A binder for this site on YqfC, an uncharacterized protein from Bacillus subtilis, faces mixed chemistry. Leucines and a phenylalanine lie along strands among arginines and glutamates. Covering greasy side chains is generally favorable, but any charge or backbone group that loses its water in the process needs a new partner.

The target sequence was: MGQRKNRMKAWLTRALEIPPDVMMDLPRITMVGRLHIYIENHRGLLLFSENEVRLMLKQGQCIISGKNFVIKAILPEEILLEGTIDVVRYVES

The starting antibody Fv was: VH: EVQLVQSGAEVKKPGESLKISCKGSGYDFTYSVIGWVRQMPGKGLEWMGIIFPHDSDTRYSPSFQGQVTISADKSISTAYLQWSSLKASDTAMYYCARVAPLTSSKYGRAYWGQGTLVTVSS VL: QSVLTQPPSVSGAPGQRVTISCTGSSSNSGGLLFVHWYQQLPGTAPKLLIYGNNQRPSGVPDRFSGSKSGTSASLAITGLQSEDEADYYCQSNDISIGLPVFGGGTKLTVL

Structure prediction before any mutation:
Amino acid sequence: MGQRKNRMKAWLTRALEIPPDVMMDLPRITMVGRLHIYIENHRGLLLFSENEVRLMLKQGQCIISGKNFVIKAILPEEILLEGTIDVVRYVES
Amino acid sequence: EVQLVQSGAEVKKPGESLKISCKGSGYDFTYSVIGWVRQMPGKGLEWMGIIFPHDSDTRYSPSFQGQVTISADKSISTAYLQWSSLKASDTAMYYCARVAPLTSSKYGRAYWGQGTLVTVSS
Amino acid sequence: QSVLTQPPSVSGAPGQRVTISCTGSSSNSGGLLFVHWYQQLPGTAPKLLIYGNNQRPSGVPDRFSGSKSGTSASLAITGLQSEDEADYYCQSNDISIGLPVFGGGTKLTVL
Repeated sequence: MGQRKNRMKAWLTRALEIPPDVMMDLPRITMVGRLHIYIENHRGLLLFSENEVRLMLKQGQCIISGKNFVIKAILPEEILLEGTIDVVRYVES
Repeated sequence: EVQLVQSGAEVKKPGESLKISCKGSGYDFTYSVIGWVRQMPGKGLEWMGIIFPHDSDTRYSPSFQGQVTISADKSISTAYLQWSSLKASDTAMYYCARVAPLTSSKYGRAYWGQGTLVTVSS
Repeated sequence: QSVLTQPPSVSGAPGQRVTISCTGSSSNSGGLLFVHWYQQLPGTAPKLLIYGNNQRPSGVPDRFSGSKSGTSASLAITGLQSEDEADYYCQSNDISIGLPVFGGGTKLTVL
């Protein structure tokens, strides 16, 4: 993990009073309007179709619904998605 | 360590109902994806459908929609495949599998049960 | 109808190299997003051989390799051994329904 990411996590942990290890395990979702969604710290891509993405998380799942989905980049714990994003929801136990 | 253990072989007559099981251990069943695969004698593998045990969301391949019911009981880490009325053409080997994420990772990879042979004959 | 096309059979002599192709249809315009390969020995459950186009699980010899280009993927087996005689299946995702799909399978005969 790069130096800049570590400093950002440290600041957020103190500001929000979140333990450092919990902060590192949380999924991070970054949206640019309804066109791009970037997800970090996911645990795997469980389902992908033209209008649905389902991701495993440490706890629960993230489901993204929309249209014309294209995966622009995918790594074991990161995904960059393009398309028309209609809904982003968490499913927790 | 990861195991999927299926119920035993079945010999049935047409028209009878059947429910077979697949019990998982050694992994987090609740956040996994479980699927069922049919292999007819001498034929290839066909995905029948998948279930997300966490919320019971179930998806069927078009050719199996309405033909079977897939369910799960996450409290006992078990998935089920069920027929209300068997046909002779249902004679096949049935596998359960933990479906890997599309890019397999340390958080999940494919594992298969040993199979359940179902024979349907008059 | 199968979304993925494999040759029904291939053969090779011990020590030789064979390849098994897996081709997505043009109607599956998302192409082969991620391709996995399974080996099925007679009377046994399928075994994961290659995942994510070209990654080997631990315990799979490096003489098995996978590659992908566009709508086509290939499993290569070098140094053929008699125990490699099996059925081989590619698997990818059907983007229109979000479900996994198998190719029709390829029977490998070791001469």

Numbering runs sequentially along each chain. Binder residues carry the label VH or VL, and unlabelled residues belong to the target. All structures and outcomes here were computed, with no measured affinities behind them.

Round 1 changed VH Thr103, which rested against the target's Ile74, to Met. The predicted effect was negative. Methionine still reached Ile74, but VH Tyr107 lost its hydrogen bond to Arg43, so the longer side chain may have disturbed the loop.

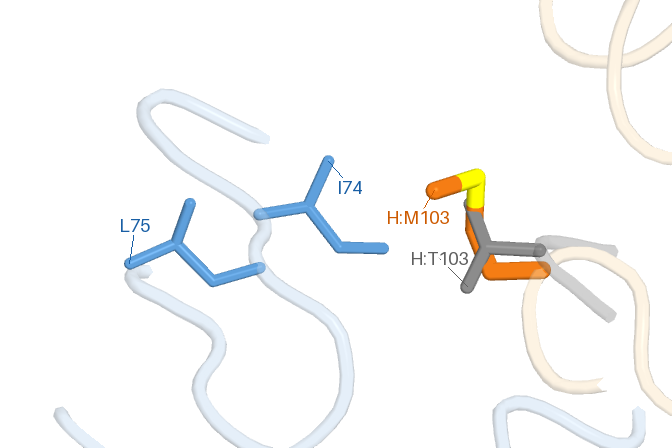
VH Thr103 to Met beside Ile74 and Leu75, with the old side chain gray, the new one orange and target residues blue. Only one of the repeated predictions is pictured each time, with dashes for its possible hydrogen bonds; the text follows the consensus of the predictions, so the two can differ.

Round 2, again from the starting design, took VH Val33, a contact for Leu46, to Met. This was a far poorer predicted binder. It could not be placed reliably on the target, leaving no contacts to explain the loss.

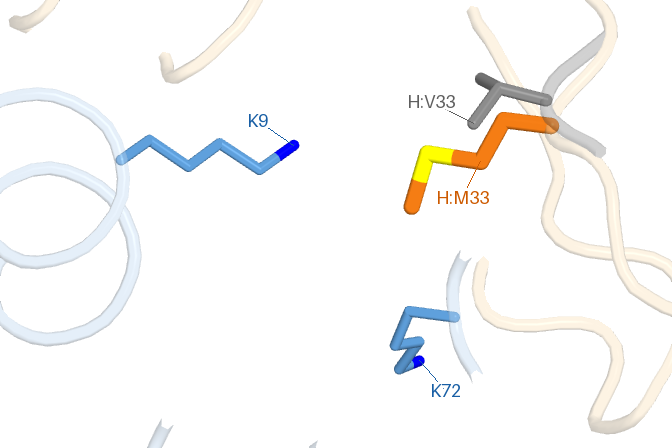
VH Val33 to Met, with the old binder laid onto the new pose and target Lys9 and Lys72 drawn.

Round 3 combined VH Tyr31 to Asn with VH Ser104 to Pro. The tyrosine had touched Gly60 and hydrogen-bonded to Ser93, while the binder's serine had no steady partner. The modelled interface improved, and both replacements were kept. Asparagine bonded to Gln61 and the Leu57 backbone, and proline grazed Pro76. The new hydrogen bonds offer a plausible reason, though proline may also have stiffened its loop.

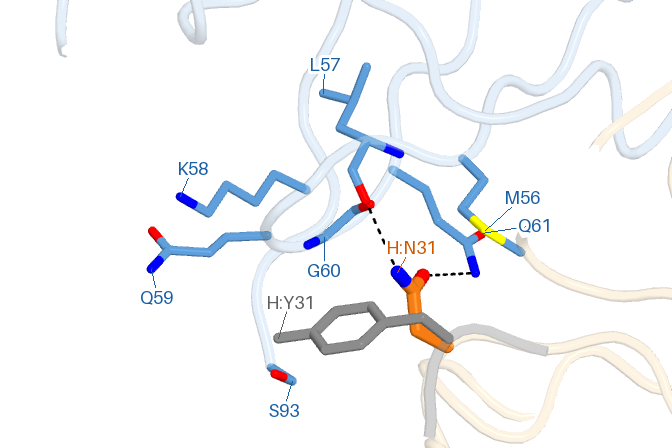
VH Tyr31 to Asn near target Met56 through Gln61 and Ser93.

Round 4 changed that VH Pro104, at the edge of Pro76, to Trp, and VL Asn93, which hydrogen-bonded to the Phe48 backbone, to Met. The pair was predicted to be harmful. Tryptophan lay against Pro76, but methionine only brushed Leu46 through Phe48, and VH Asn31 lost its bond to Gln61. Added packing perhaps failed to repay the missing hydrogen bonds.

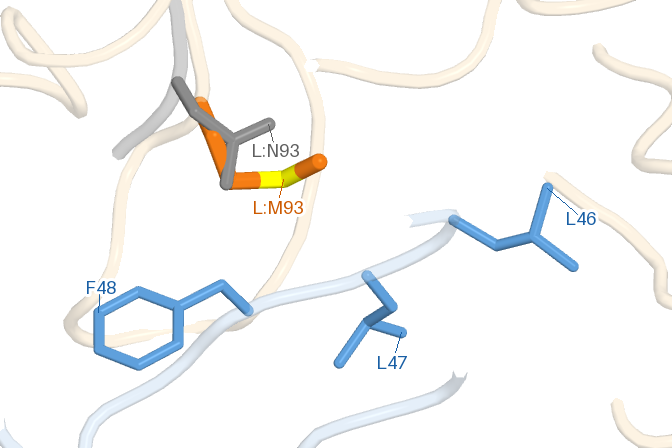
VL Asn93 to Met beside target Leu46, Leu47 and Phe48.

In round 5, VH Asp55 to Tyr accompanied VL Asn93 to Ile. The old residues had supplied a salt bridge to Arg54 and the Phe48 backbone bond. The modelled interface deteriorated sharply. Tyrosine settled against Arg89 and Val91, and isoleucine against Phe48, but neither preserved the polar link. Either loss could have been responsible.

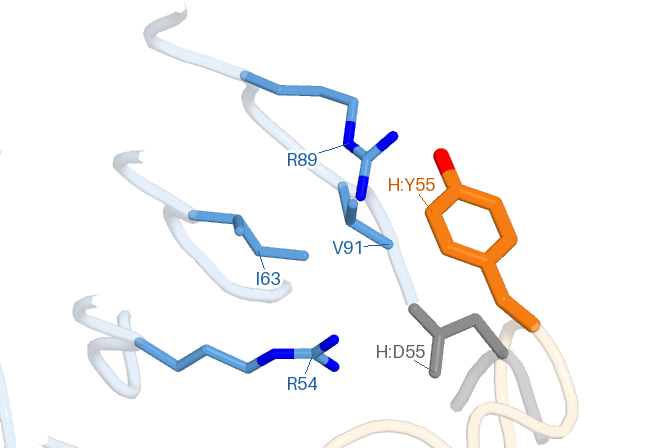
VH Asp55 to Tyr among target Arg54, Ile63, Arg89 and Val91.

Round 6 tried VH Asp57 to Met. The aspartate had paired with Arg54 while sitting near the like-charged Glu52. The replacement was predicted to be harmless, but brought no gain and was not kept. Methionine leaned on Arg54, and VH Asp55 found a salt bridge to Arg89. Removing an attraction and a repulsion together may have roughly cancelled out.

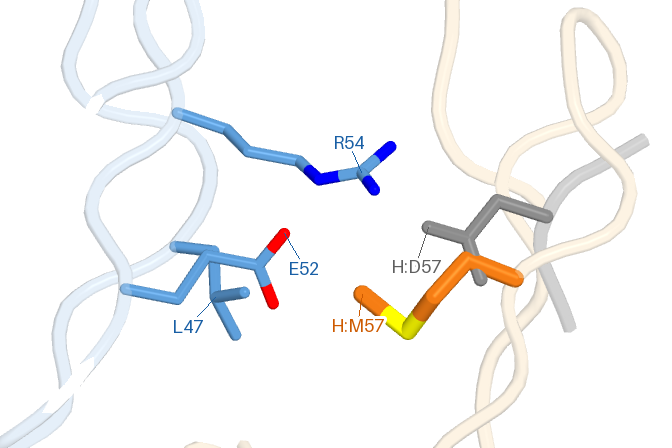
VH Asp57 to Met with target Leu47, Glu52 and Arg54.

Round 7 took VH Tyr107, which lay against Arg43, to Asp, and VL Gly98, which skimmed Leu47 through Ser49, to Trp. The result was a poorer predicted binder. Aspartate formed a salt bridge with Arg43 and tryptophan covered Phe48 and Ser49, yet VH His54 lost its hold on Glu92 and Ser93. The local gains possibly came at the expense of fit elsewhere.

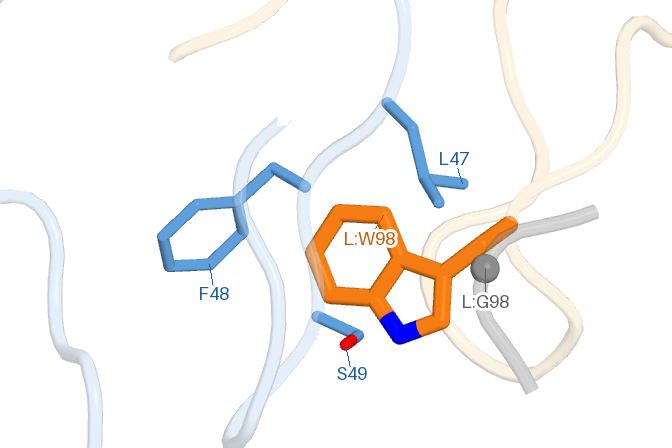
VL Gly98 to Trp beside target Leu47, Phe48 and Ser49.

Round 8 changed VH Phe52, whose ring met Leu46, Leu47 and Arg54, to Trp. The predicted effect was strongly negative. No dependable pose emerged, so a poor fit for the larger ring is only a guess.

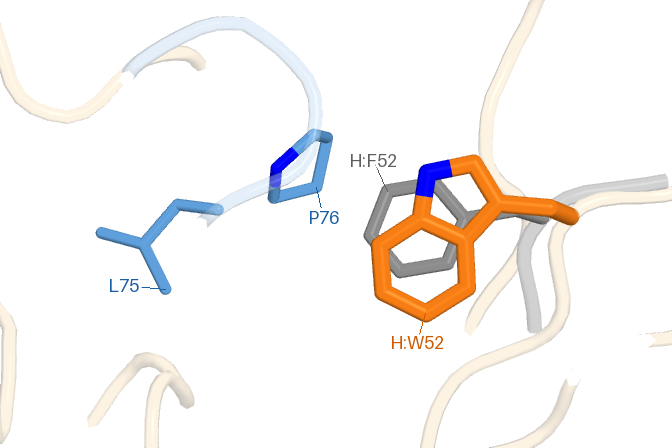
VH Phe52 to Trp, with the old binder laid onto the new pose and target Leu75 and Pro76 drawn.

Round 9 altered only the partner of the Phe48 backbone, with VL Asn93 to Asp. The modelled interface deteriorated. Aspartate made no steady contact. It has nearly the shape of asparagine but lacks the amide hydrogens, which suggests that this position served as a hydrogen bond donor.

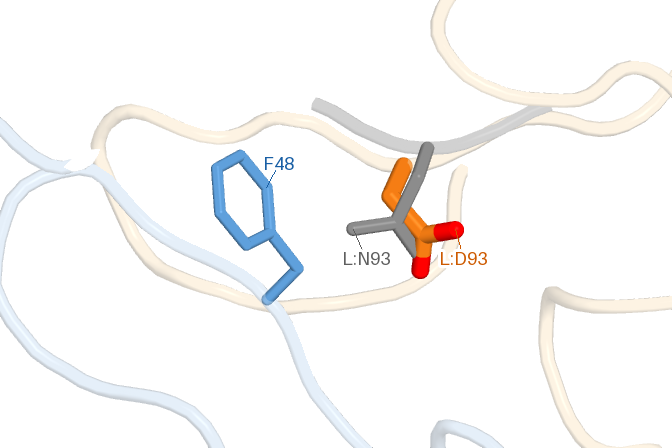
VL Asn93 to Asp beside target Phe48.

Round 10 changed VL Gly30, which had no steady target contact, to Arg. This was a slightly better predicted binder and became the best design so far. Arginine found no lasting partner either, so the contacts did not explain the gain.

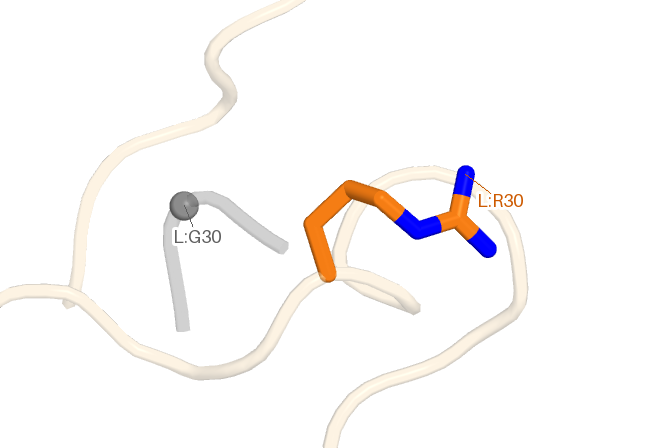
VL Gly30 to Arg, with the old binder laid onto the new pose and no target residue close enough to draw.

In round 11, VH Phe52 to Lys replaced the ring beside Leu46, Leu47 and Arg54. It was predicted to be very harmful. The pose was uncertain, but a positive charge would plausibly be unwelcome between leucines and an arginine.

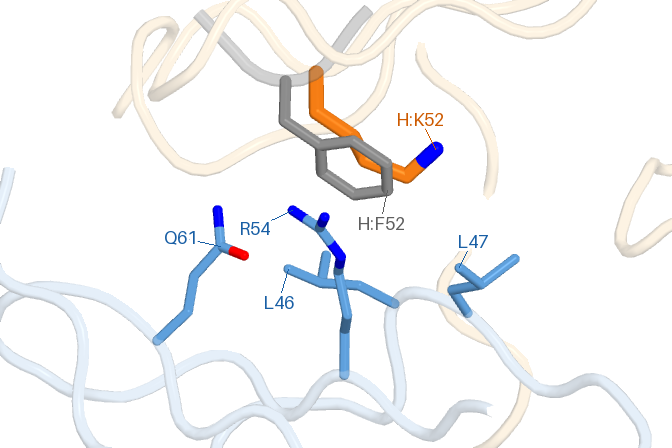
VH Phe52 to Lys with target Leu46, Leu47, Arg54 and Gln61.

Round 12 took VH Ser32, in faint contact with Gln61, to Asn. The predicted effect was neutral, and serine stayed. Asparagine made an equally faint contact with Met56, so neither side chain seemed to contribute much.

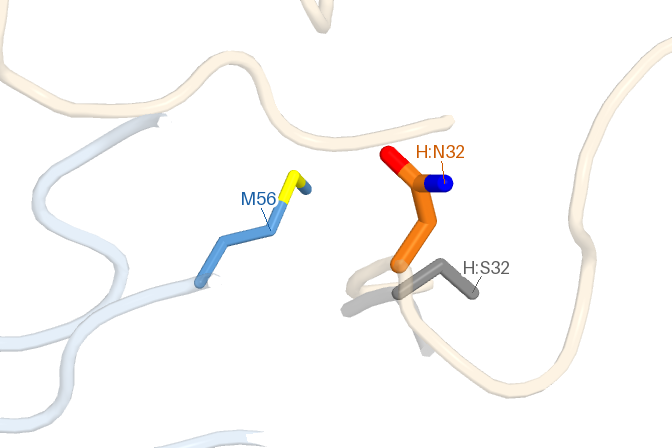
VH Ser32 to Asn near target Met56.

Round 13 paired VH Phe52 to Trp with VH Tyr107 to Gln, altering the ring on Leu46, Leu47 and Arg54 and the ring on Arg43. A far poorer predicted binder resulted, without a trustworthy pose. The tryptophan had done similar damage alone, so the role of glutamine could not be judged.

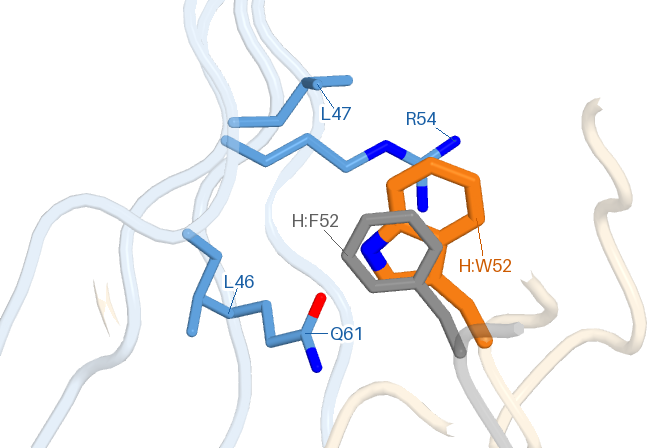
VH Phe52 to Trp with target Leu46, Leu47, Arg54 and Gln61.

Round 14 changed VH Leu102 to Trp. The leucine had touched Leu45 and shared a backbone hydrogen bond with it. Predicted binding was about level, and leucine was retained. Tryptophan kept that bond and extended to Leu47 and Phe48, but VL Asn93 and VL Ile95 lost their bonds to the backbone of Phe48 and Glu50. The gains and losses apparently balanced.

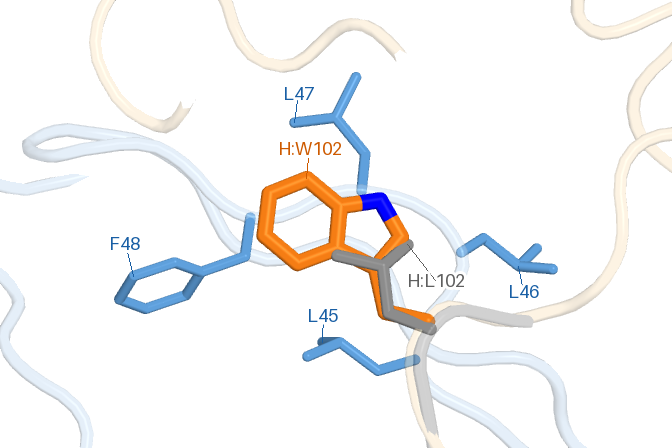
VH Leu102 to Trp along target Leu45 through Phe48.

Round 15 brought VH Val33 to Tyr and VH Pro101 to Tyr, at positions touching Leu46 and Gly44 respectively. The modelled interface neither improved nor deteriorated, and the pair was set aside. VH Tyr33 reached Leu46 and Leu47 and hydrogen-bonded to Arg54, while VH Tyr101 covered Gly44 and Leu46. VH Phe52 lost Leu47 and Arg54, so contacts seemed mostly to have changed hands. Since tyrosine fitted here, size alone hardly explains the earlier result with VH Met33.

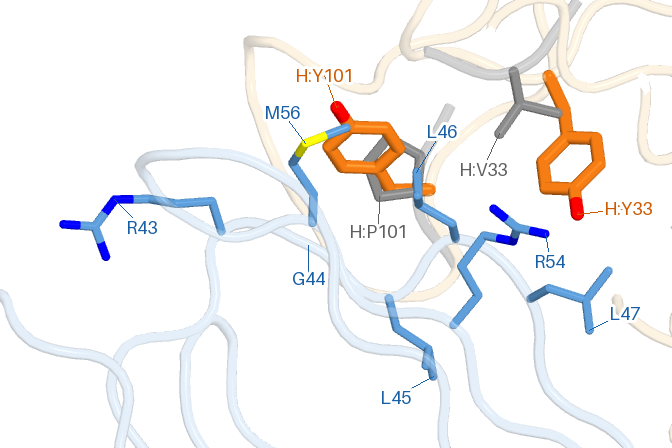
VH Val33 to Tyr and VH Pro101 to Tyr with target Arg43 through Leu47, Arg54 and Met56.

Round 16 joined VH Ile34 to Met with VH His54 to Ile. The former position had no steady contact, while histidine lay along Val91, Glu92 and Ser93 and bonded to the Glu92 backbone. The predicted effect was strongly positive, and both were carried forward. VH Ile54 gave up that bond but kept those neighbors and added Gly60 and Gln61, and VH Asn31 gained a backbone bond to Gln61. A snugger nonpolar fit is the likely reason, although methionine, still without steady contact, may have helped indirectly.

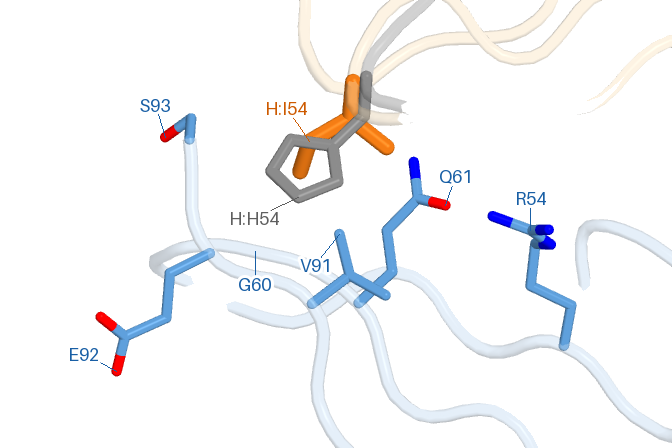
VH His54 to Ile among target Arg54, Gly60, Gln61 and Val91 through Ser93.

Round 17 tried VH Asn31 to Leu and VH Asp55 to Trp. Asparagine had bonded to Leu57 and Gln61, and aspartate had paired with Arg54 and touched Val91. Together the replacements were predicted to be harmful. Leucine kept only the backbone bond to Gln61, while tryptophan spread over Gln61 through Ile63 and Arg89 through Val91 and bonded to Gln61. Broader coverage seemingly could not make up for the lost salt bridge and asparagine bonds.

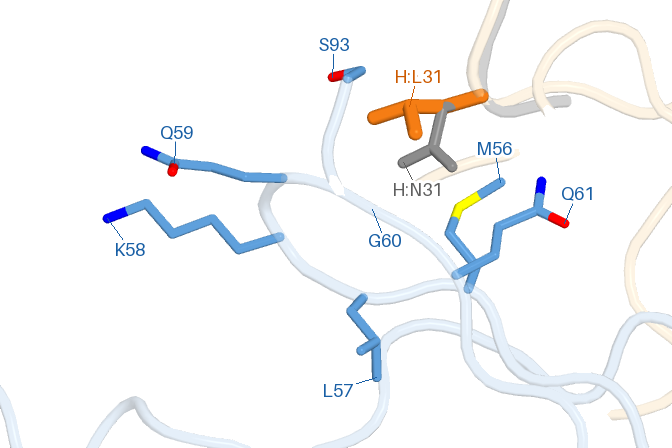
VH Asn31 to Leu near target Met56 through Gln61 and Ser93.

Round 18 changed VH Asp57, paired with Arg54 near Glu52, to Tyr, and VL Asn93, bonded to the Phe48 backbone, to Trp. The predicted effect was negligible, and neither was adopted. Tyrosine touched Arg54 and hydrogen-bonded to Glu52, which lost its salt bridge with VH Arg59. Tryptophan met Leu47 and preserved the Phe48 bond, probably because its ring NH can donate as an amide does.

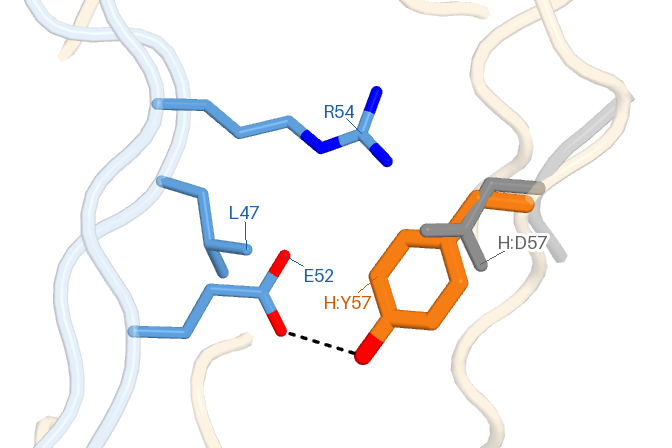
VH Asp57 to Tyr with target Leu47, Glu52 and Arg54.

Round 19 combined VH Ile54 to His with VH Leu102 to Trp. Isoleucine had spanned Gly60, Gln61 and Val91 through Ser93, and leucine had met Leu45 and Phe48. The modelled interface deteriorated greatly. Tryptophan covered Leu45 through Phe48, but histidine held only Val91 and the Glu92 backbone, and VH Asn31 lost bonds to Leu57 and Gln61. Because the tryptophan had been neutral earlier, losing isoleucine was the likelier cause.

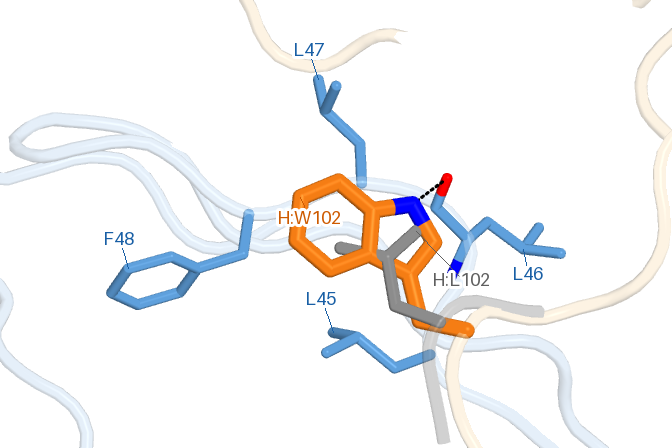
VH Leu102 to Trp beside target Leu45, Leu46, Leu47 and Phe48.

The best design overall came from round 16 and was a far better predicted binder than the start. It carried VH Asn31, VH Met34, VH Ile54, VH Pro104 and VL Arg30.

Its sequence was: VH: EVQLVQSGAEVKKPGESLKISCKGSGYDFTNSVMGWVRQMPGKGLEWMGIIFPIDSDTRYSPSFQGQVTISADKSISTAYLQWSSLKASDTAMYYCARVAPLTPSKYGRAYWGQGTLVTVSS VL: QSVLTQPPSVSGAPGQRVTISCTGSSSNSRGLLFVHWYQQLPGTAPKLLIYGNNQRPSGVPDRFSGSKSGTSASLAITGLQSEDEADYYCQSNDISIGLPVFGGGTKLTVL

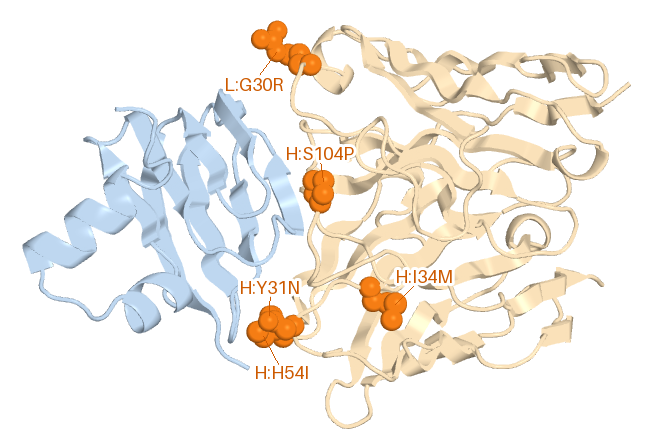
The final complex, with the target pale blue, the binder pale orange and side chains that differ from the start as orange spheres.

For this target, the predictions favor fitted nonpolar side chains flanked by specific polar partners. The nonpolar part includes phenylalanine at VH 52, against Leu47 and Arg54, and isoleucine at VH 54, between Gln61 and the target's C terminus. The polar part includes a hydrogen bond donor at VL 93 for the Phe48 backbone and, on the evidence of paired replacements, asparagine at VH 31 and an aspartate at VH 55 facing Arg54. VH Leu102 and VL Ile95 add backbone bonds to Leu45 and Glu50, while the side chains at VH 32, VH 57 and VH 102 appear more forgiving.

The predictions argue against tryptophan or lysine at VH 52, methionine at VH 33 or VH 103, and aspartate at VL 93. They also discourage trading a well-placed polar link for bulk, since covering more of YqfC often brought no predicted gain.